The target was a PilZ domain-containing protein from Novosphingobium.

Target sequence: MTTGRRGNGRLHVRLPARLVTHTATRQVVLSDLSCNGARVLMHEPLAIGCEVVLEWDRFDAFGTVVWCHADRSGIAFIDPVEKAVLIATRALDDRARLPQDRELVRQVAKRWVEGSARL

Starting minibinder sequence: QFNAEFYRKMLGYLYSKLIQLAEEGASEEEFNFYFKAFERISKEFIRELKKAKKNDPEKFLKLLQ

Here is the predicted structure of the unmutated complex.
Amino acid sequence: MTTGRRGNGRLHVRLPARLVTHTATRQVVLSDLSCNGARVLMHEPLAIGCEVVLEWDRFDAFGTVVWCHADRSGIAFIDPVEKAVLIATRALDDRARLPQDRELVRQVAKRWVEGSARL
Amino acid sequence: QFNAEFYRKMLGYLYSKLIQLAEEGASEEEFNFYFKAFERISKEFIRELKKAKKNDPEKFLKLLQ
Repeated sequence: MTTGRRGNGRLHVRLPARLVTHTATRQVVLSDLSCNGARVLMHEPLAIGCEVVLEWDRFDAFGTVVWCHADRSGIAFIDPVEKAVLIATRALDDRARLPQDRELVRQVAKRWVEGSARL
Repeated sequence: QFNAEFYRKMLGYLYSKLIQLAEEGASEEEFNFYFKAFERISKEFIRELKKAKKNDPEKFLKLLQ
């Protein structure tokens, strides 16, 4: 069912992602995605106004950090991402939730949080 | 630190957007918004390349090859 879209529909996900900034590329967790922005989880905050490229799977989104609170940061996209990107991202998250993949996703996320592996 | 990956990706994005807008006949206002961003980030990139060349000229030249 694809109900609940009201112009700025919002996906709640948990996917590995990268933030590419002027000074570093960081491994983060994509936790929310809409056409206009994203929320990511990361240990060290970035300065508000920092320009970033957010990468997950085969997708890129270009934006700036507009807020941060604790380990959460909000990114506003320069251009909205297409609805097809949201649909594909939902499918990625659904696949990551399958029982046979759950332990693998947990191990990858653990390594990312601990800073010990590159994906 | 200087992250060349950022500049490559952001400048590539802005350039592709400018080409798209020109092909679509977008308004001068919309085109100039992206063009100003492209100029600013290009100038940042050039400044960072000059710093990298100054700090380690031999490493910088090898990266160009």

All structures and binding outcomes described here were computed predictions, and none was measured in an experiment.

## Candidate 1

For Y7N+M10Q+I41T+E44K, the predicted effect on binding was strongly unfavorable relative to the starting design, which remained the parent, meaning the best design so far. Binder Met10, in helix 1, had rested against target Phe62, while the other three residues only grazed target His22 or Glu51. No reliable binding pose emerged. Polar glutamine probably suited the Phe62 ring poorly, although four simultaneous replacements left the cause open.

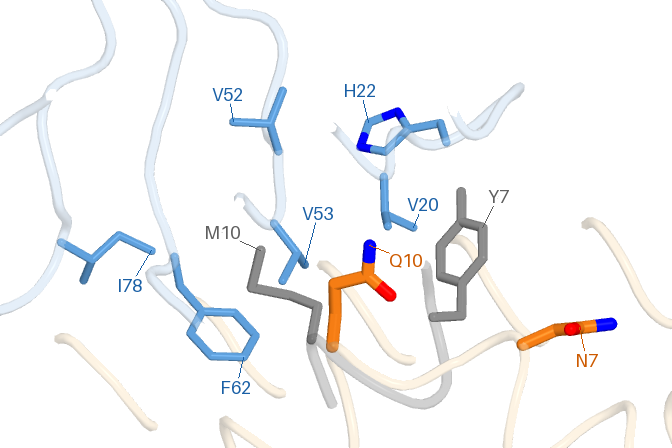
M10Q and Y7N are overlaid on the parent's pose near target His22, Val53 and Phe62, with old side chains gray, new ones orange and target residues blue. In every panel, a dashed line is a polar contact in that particular model; some don't hold up in repeat predictions, and the text doesn't count them.

## Candidate 2

Q1N+M10F+L18S+E39L was predicted to bind more loosely than the parent and was set aside. In the binder, Met10 had touched target Phe62, Gln1 had brushed the target's His22–Thr23 loop, and Leu18 and Glu39 had made no lasting contact. Phenylalanine kept position 10 hydrophobic, and without a dependable pose the contacts did not explain the loss.

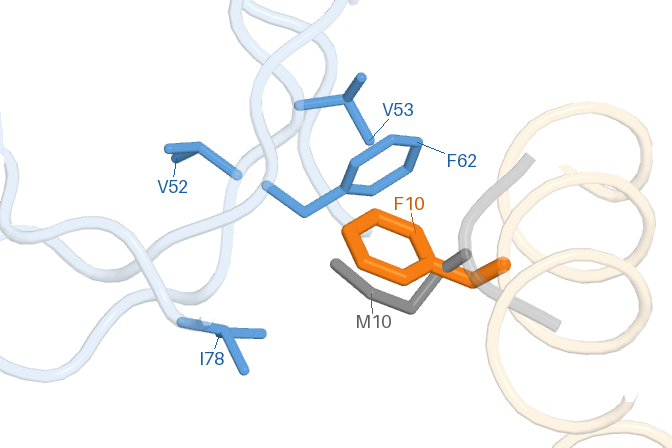
M10F is overlaid on the parent's pose beside target Val52, Val53, Phe62 and Ile78.

## Candidate 3

With Q1L+F6R+Y7W+K17P in place, modelled binding was far worse, and the parent was kept. Binder Phe6 had nestled among target Val20, Thr21, His22 and Glu51, and binder Lys17 had formed a salt bridge with target Asp79. The candidate could not be placed with confidence. Arginine put a charge in a packing position, while proline removed the bridging charge and probably distorted helix 1.

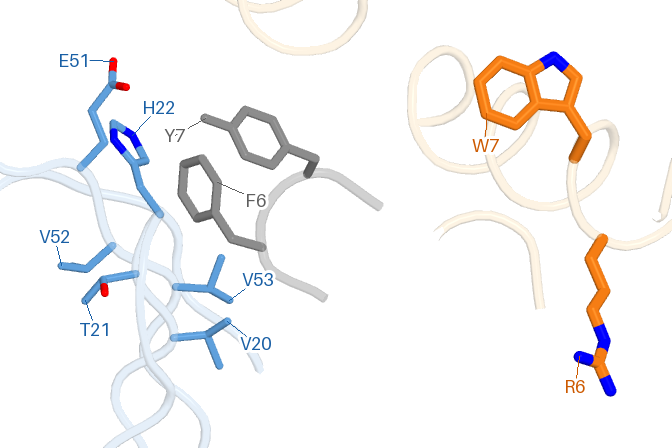
F6R and Y7W are superimposed on the parent's pose near target Val20, His22 and Glu51.

## Candidate 4

Introduced into the parent, Q1N+N3D+F38Y+L63I severely impaired predicted binding and was dropped. Binder Asn3, in the opening loop, had hydrogen-bonded to target Thr25 and to the backbone of target Thr21, His22 and Ala24, reaching His22 through its own backbone. Aspartate has a similar shape, but its charged side chain cannot donate hydrogen bonds. This may explain why no convincing pose appeared, since the other replaced residues had made little or no contact.

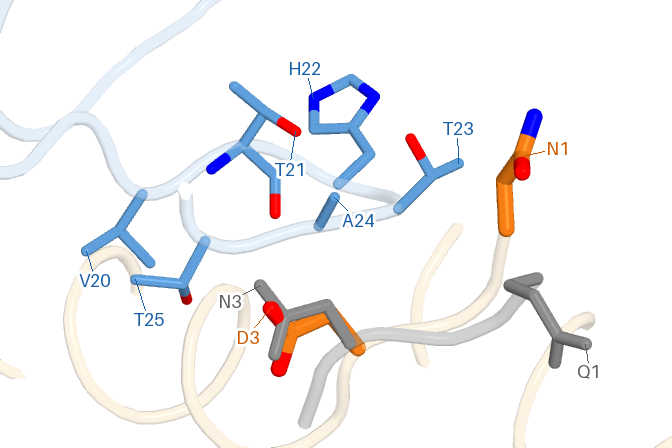
N3D and Q1N are laid onto the parent's pose along target Val20 through Thr25.

## Candidate 5

F6W+Y13I+F33L+E44L had a very unfavorable computed effect on binding, so the parent stood. Binder Tyr13 had done two jobs from helix 1, lying against target Phe62 and Ile78 while hydrogen-bonding to target Asp79. Isoleucine offered neither the ring nor the hydroxyl, and tryptophan may have crowded the site of binder Phe6. The pose was too uncertain to check either idea.

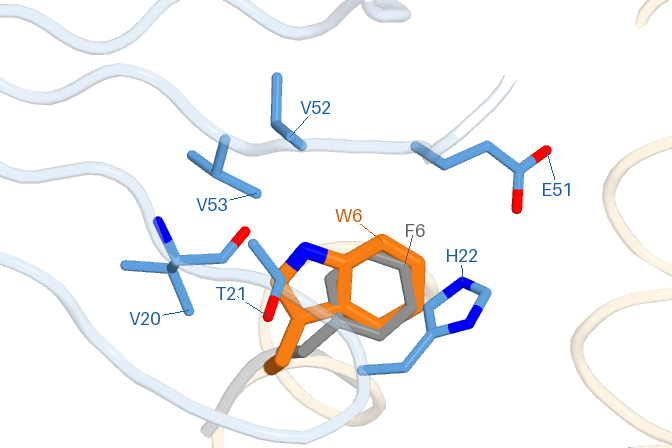
F6W is overlaid on the parent's pose among target Val20, Thr21, His22 and Glu51.

## Candidate 6

K9E+Y34F+E44F was expected to bind far more loosely than the parent and was discarded. Binder Lys9 had paired with target Glu55, despite lying near the target's positive Arg18. Glutamate probably turned that salt bridge into repulsion. In helix 2, Y34F also removed the hydroxyl available to target Asp79. No trustworthy pose showed which loss mattered more.

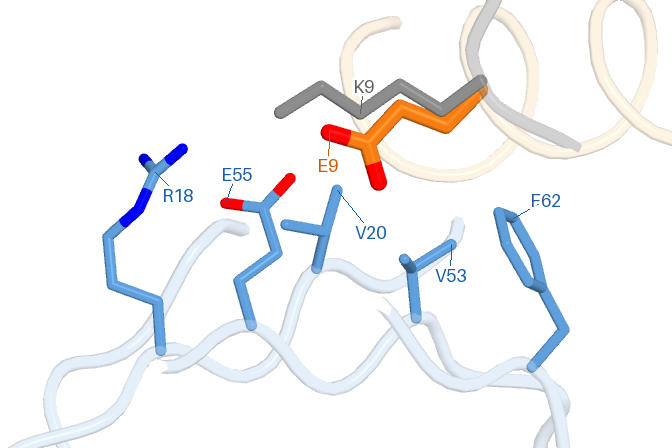
K9E is laid onto the parent's pose near target Arg18, Glu55 and Phe62.

## Candidate 7

With E5R+Y7R+M10S+Y13F, the target was predicted to be held far less well than by the parent, which stayed. Binder Glu5 had formed a salt bridge with target Arg18, which arginine would be expected to repel. Binder Ser10 offered little surface to target Phe62, and binder Phe13 lacked a hydroxyl for target Asp79. Any of these could have left the pose unresolved.

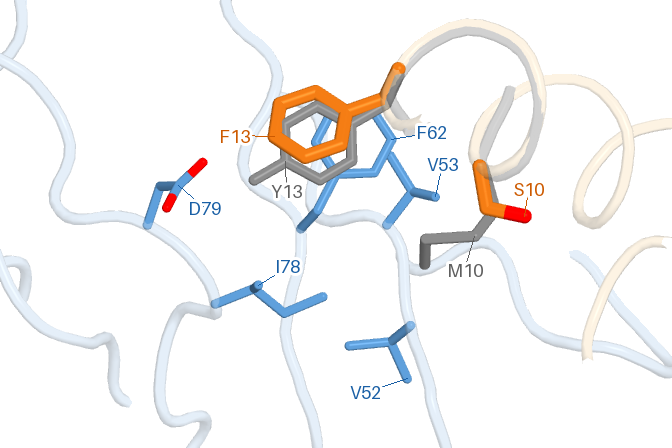
Y13F and M10S are superimposed on the parent's pose beside target Phe62, Ile78 and Asp79.

## Candidate 8

Swapped into the parent, Q1N+L14Y greatly boosted predicted binding, and this candidate became the new parent. Binder Leu14, in helix 1, had made no persistent contact, whereas Tyr14 hydrogen-bonded to target Glu51. Binder Asn1 settled against target Thr23. Elsewhere, binder Met10 gained packing with target Glu51 and Val53, while binder Tyr34 lost its packing with target Ile78. Tyrosine's longer reach and donor hydroxyl plausibly helped, though neither replacement was tested alone.

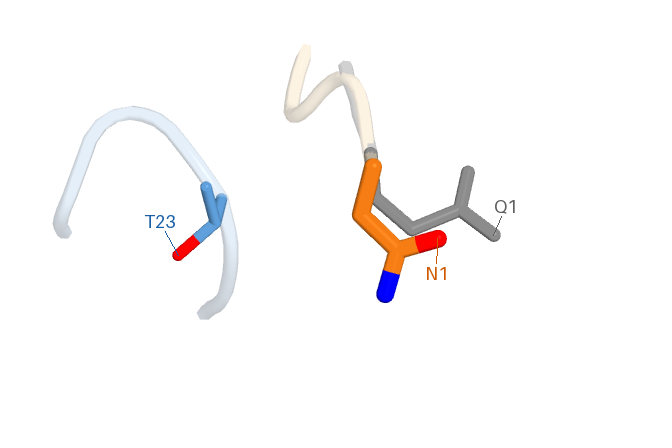
Q1N is shown beside target Thr23.

## Candidate 9

For A4P+Y14L+A52L, the modelled effect on binding was strongly unfavorable, and the new parent was retained. Returning binder position 14 to leucine removed the hydrogen-bond donor for target Glu51, and no reliable pose remained. Binder Ala4 and Ala52 had no regular target contact, but their replacements could have affected the fold.

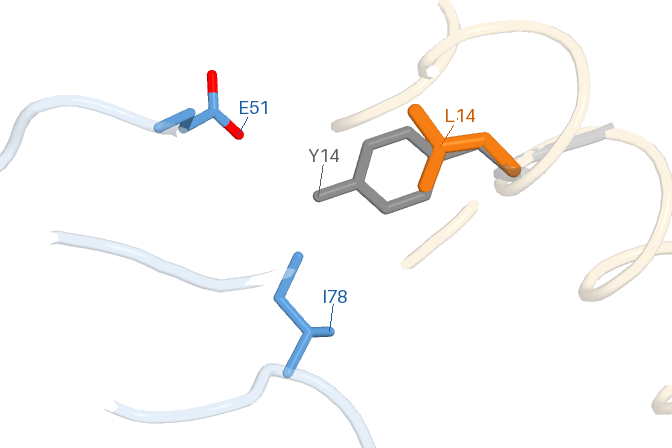
Y14L is overlaid on the parent's pose near target Glu51 and Ile78.

## Candidate 10

N1M+Y14L+D56N came out far looser than the parent in the prediction and was not kept. Binder Asn1 had leaned on target Thr23, and binder Asp56 lay in a loop without stable target contact. The new contacts were uncertain, but a second large loss involving Y14L strengthened the inference that the bond from binder Tyr14 to target Glu51 mattered.

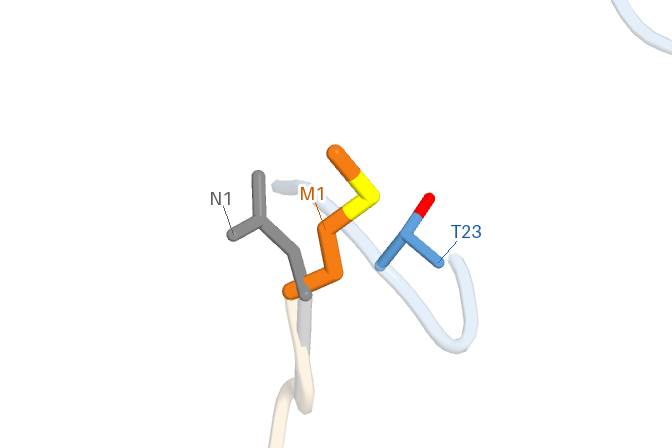
N1M is shown next to target Thr23.

## Candidate 11

With F6Y+M10F+L18S in place, the target was predicted to be engaged better than by the parent, and all three were carried forward. Binder Phe10 kept methionine's contacts with target Glu51, Val53 and Phe62 and added target Val52, suggesting that a broad ring covered these strands well. Binder Tyr6 held target Val20, Thr21 and His22 but gave up Glu51, and binder Ser18 stayed out of the interface. Binder Lys9, Tyr14 and Phe33 gained packing with target Phe62, Glu51 and Ile78, respectively.

M10F and L18S had also been part of the loss in candidate 2, so their effect may have depended on neighbors such as binder Tyr14, or been masked there.

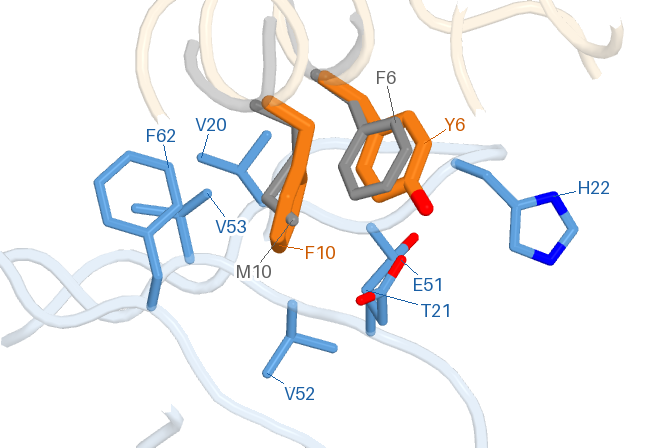
M10F and F6Y are shown against target Val20, His22, Glu51, Val52, Val53 and Phe62.

## Candidate 12

Introducing N1H+N3F+F10Y+F33L sharply weakened predicted binding, leaving the parent in place. Phenylalanine could not reproduce the side-chain hydrogen bonds of binder Asn3. Binder Tyr10 added a hydroxyl at a largely hydrophobic patch, and binder Leu33 replaced a ring that had touched target Ile78. Without a credible pose, these possible costs could not be separated.

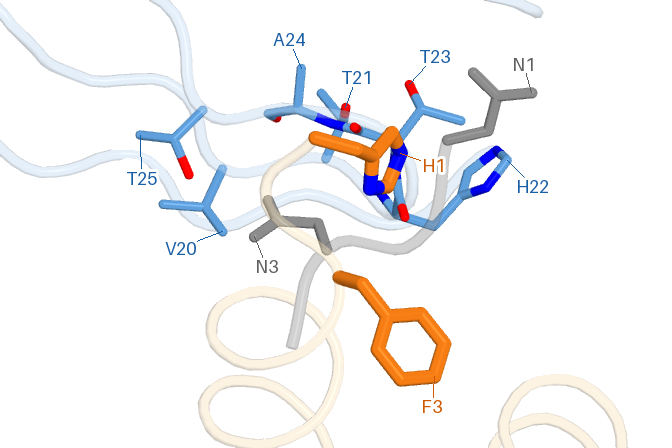
N3F and N1H are laid onto the parent's pose along target Val20 through Thr25.

## Candidate 13

The computed effect of F2Y+E5F+K9L on binding was highly unfavorable, and the candidate was dropped. Binder Glu5 and Lys9 had formed salt bridges with target Arg18 and Glu55, respectively, and both had also touched target Val20. The pose became doubtful, suggesting that hydrophobic bulk was a poor substitute for these matched charges.

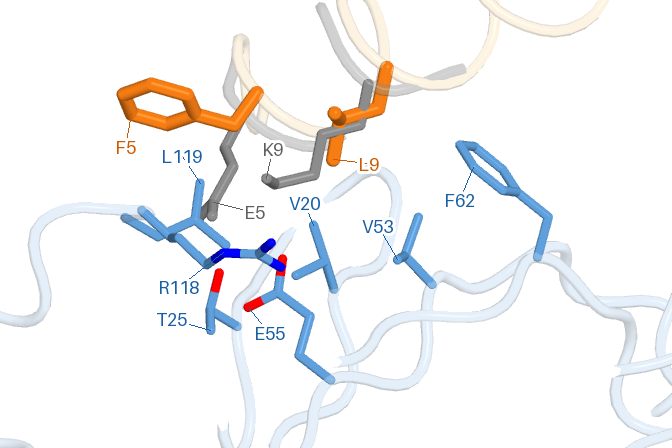
K9L and E5F are shown with target Val20, Thr25, Glu55, Phe62, Arg118 and Leu119.

## Candidate 14

S16G+L64I was about indistinguishable from the parent in predicted binding and was not adopted. Neither binder position 16 in helix 1 nor position 64 in helix 3 contacted the target consistently, before or after. Even glycine, which tends to destabilize helices, appeared tolerated here.

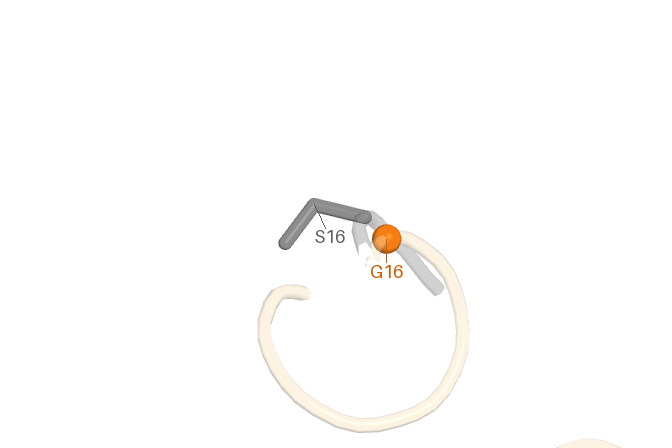
S16G is shown with no target residue close enough to draw.

## Candidate 15

With F2I+N3Y+F10L+F33W, modelled engagement of the target was far poorer, so the parent was unchanged. Binder position 3 again lost its small amide, and the pose was again unreliable. Binder Leu10 may also have covered target Val52, Val53 and Phe62 less fully than phenylalanine, while binder Trp33 added bulk near target Ile78.

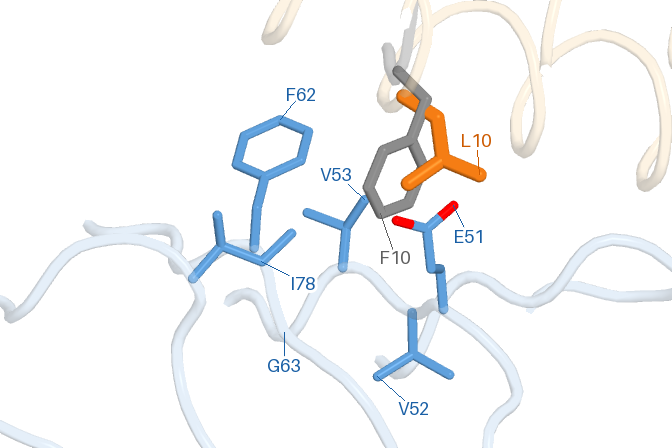
F10L is overlaid on the parent's pose near target Glu51, Val52, Val53 and Phe62.

## Candidate 16

Swapped into the parent, G12A+Y15G+E30V+E39L improved predicted binding and supplied the next parent. None of these binder positions, in helices 1 and 2, had sustained target contact before or after, so contacts did not explain the gain. Removing two negative charges or altering helix packing might have acted indirectly. Every replacement from candidate 2 was now in the parent, a reminder that a group's result need not hold for its members in another sequence.

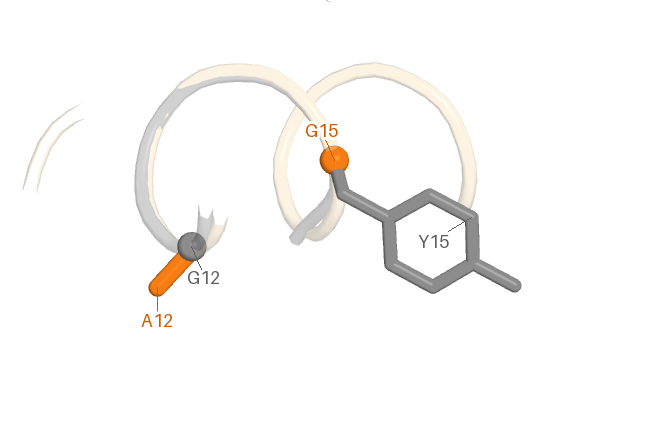
G12A and Y15G are shown with no target residue near enough to include.

## Candidate 17

N3L+Y6T+Y13D+Y34R had a strongly unfavorable effect on predicted binding and was discarded. The binder lost the amide of Asn3, the Tyr6 ring that had covered target Val20 through His22, and both tyrosines that had hydrogen-bonded to target Asp79. Binder Asp13 probably also repelled that aspartate, although no dependable pose was available to confirm it.

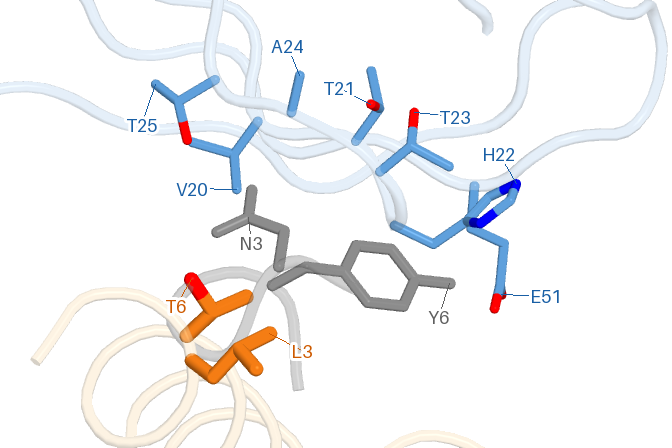
N3L and Y6T are superimposed on the parent's pose near target Val20 through Thr25 and Glu51.

## Candidate 18

F2L+R8F+A52V+K59R was predicted to bind more tightly than the parent and was kept. Binder Leu2 only skimmed target His22, as phenylalanine had, and binder positions 8, 52 and 59 remained without lasting contact. The unchanged binder Tyr7 regained packing against target His22. That hinted at a small repositioning, but no single replacement could be credited.

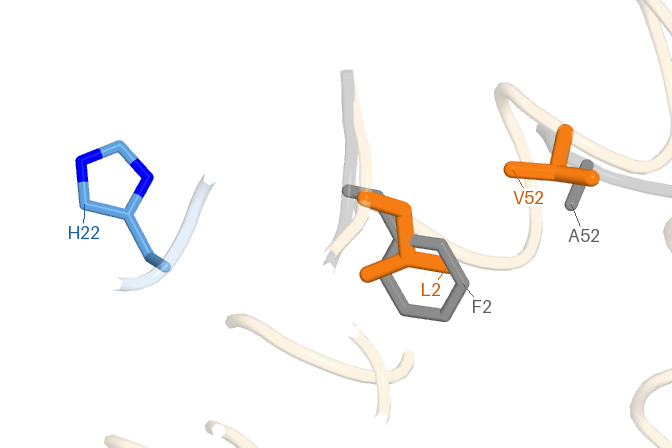
The binder replacements F2L and A52V are shown with target His22.

## The resulting design

Candidate 18 was the best overall, with a confidently modelled interface and far better predicted binding than the start. It carried Q1N+F2L+F6Y+R8F+M10F+G12A+L14Y+Y15G+L18S+E30V+E39L+A52V+K59R.

Final sequence: NLNAEYYFKFLAYYGSKSIQLAEEGASEEVFNFYFKAFLRISKEFIRELKKVKKNDPERFLKLLQ

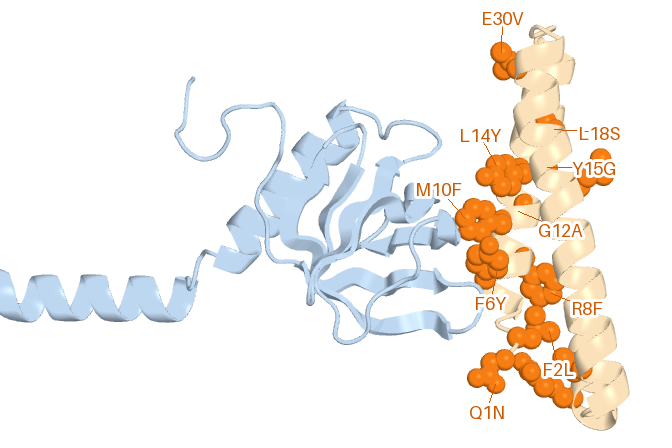
The whole final complex is shown with the target pale blue, the binder pale orange and side chains that differ from the start as orange spheres.

## What the predictions favored

The predictions favored an aromatic face on binder helix 1, laid across the target's strands. Phenylalanine or tyrosine at binder position 6 covered target Val20 through His22, and Phe10 covered target Val52, Val53 and Phe62. Binder Tyr13 and Tyr14 combined ring packing with hydrogen bonds to target Asp79 and Glu51, respectively. Binder Tyr7 and Phe33 added contacts with target His22 and Ile78.

Around that face, the favored designs kept closely matched polar partners. Binder Asn3 hydrogen-bonded along target Thr21 through Thr25, and binder Tyr34 to target Asp79. Binder Glu5, Lys9, Lys17 and Arg40 paired with target Arg18, Glu55, Asp79 and Glu51, in that order.

The binder changes to avoid, as far as the predictions showed, were replacing Asn3, reversing or removing the charges at positions 5 and 9, putting polar side chains at position 10, losing the tyrosines at 13, 14 or 34, and placing proline at 17. Because every candidate combined several replacements, each of these preferences remained an inference.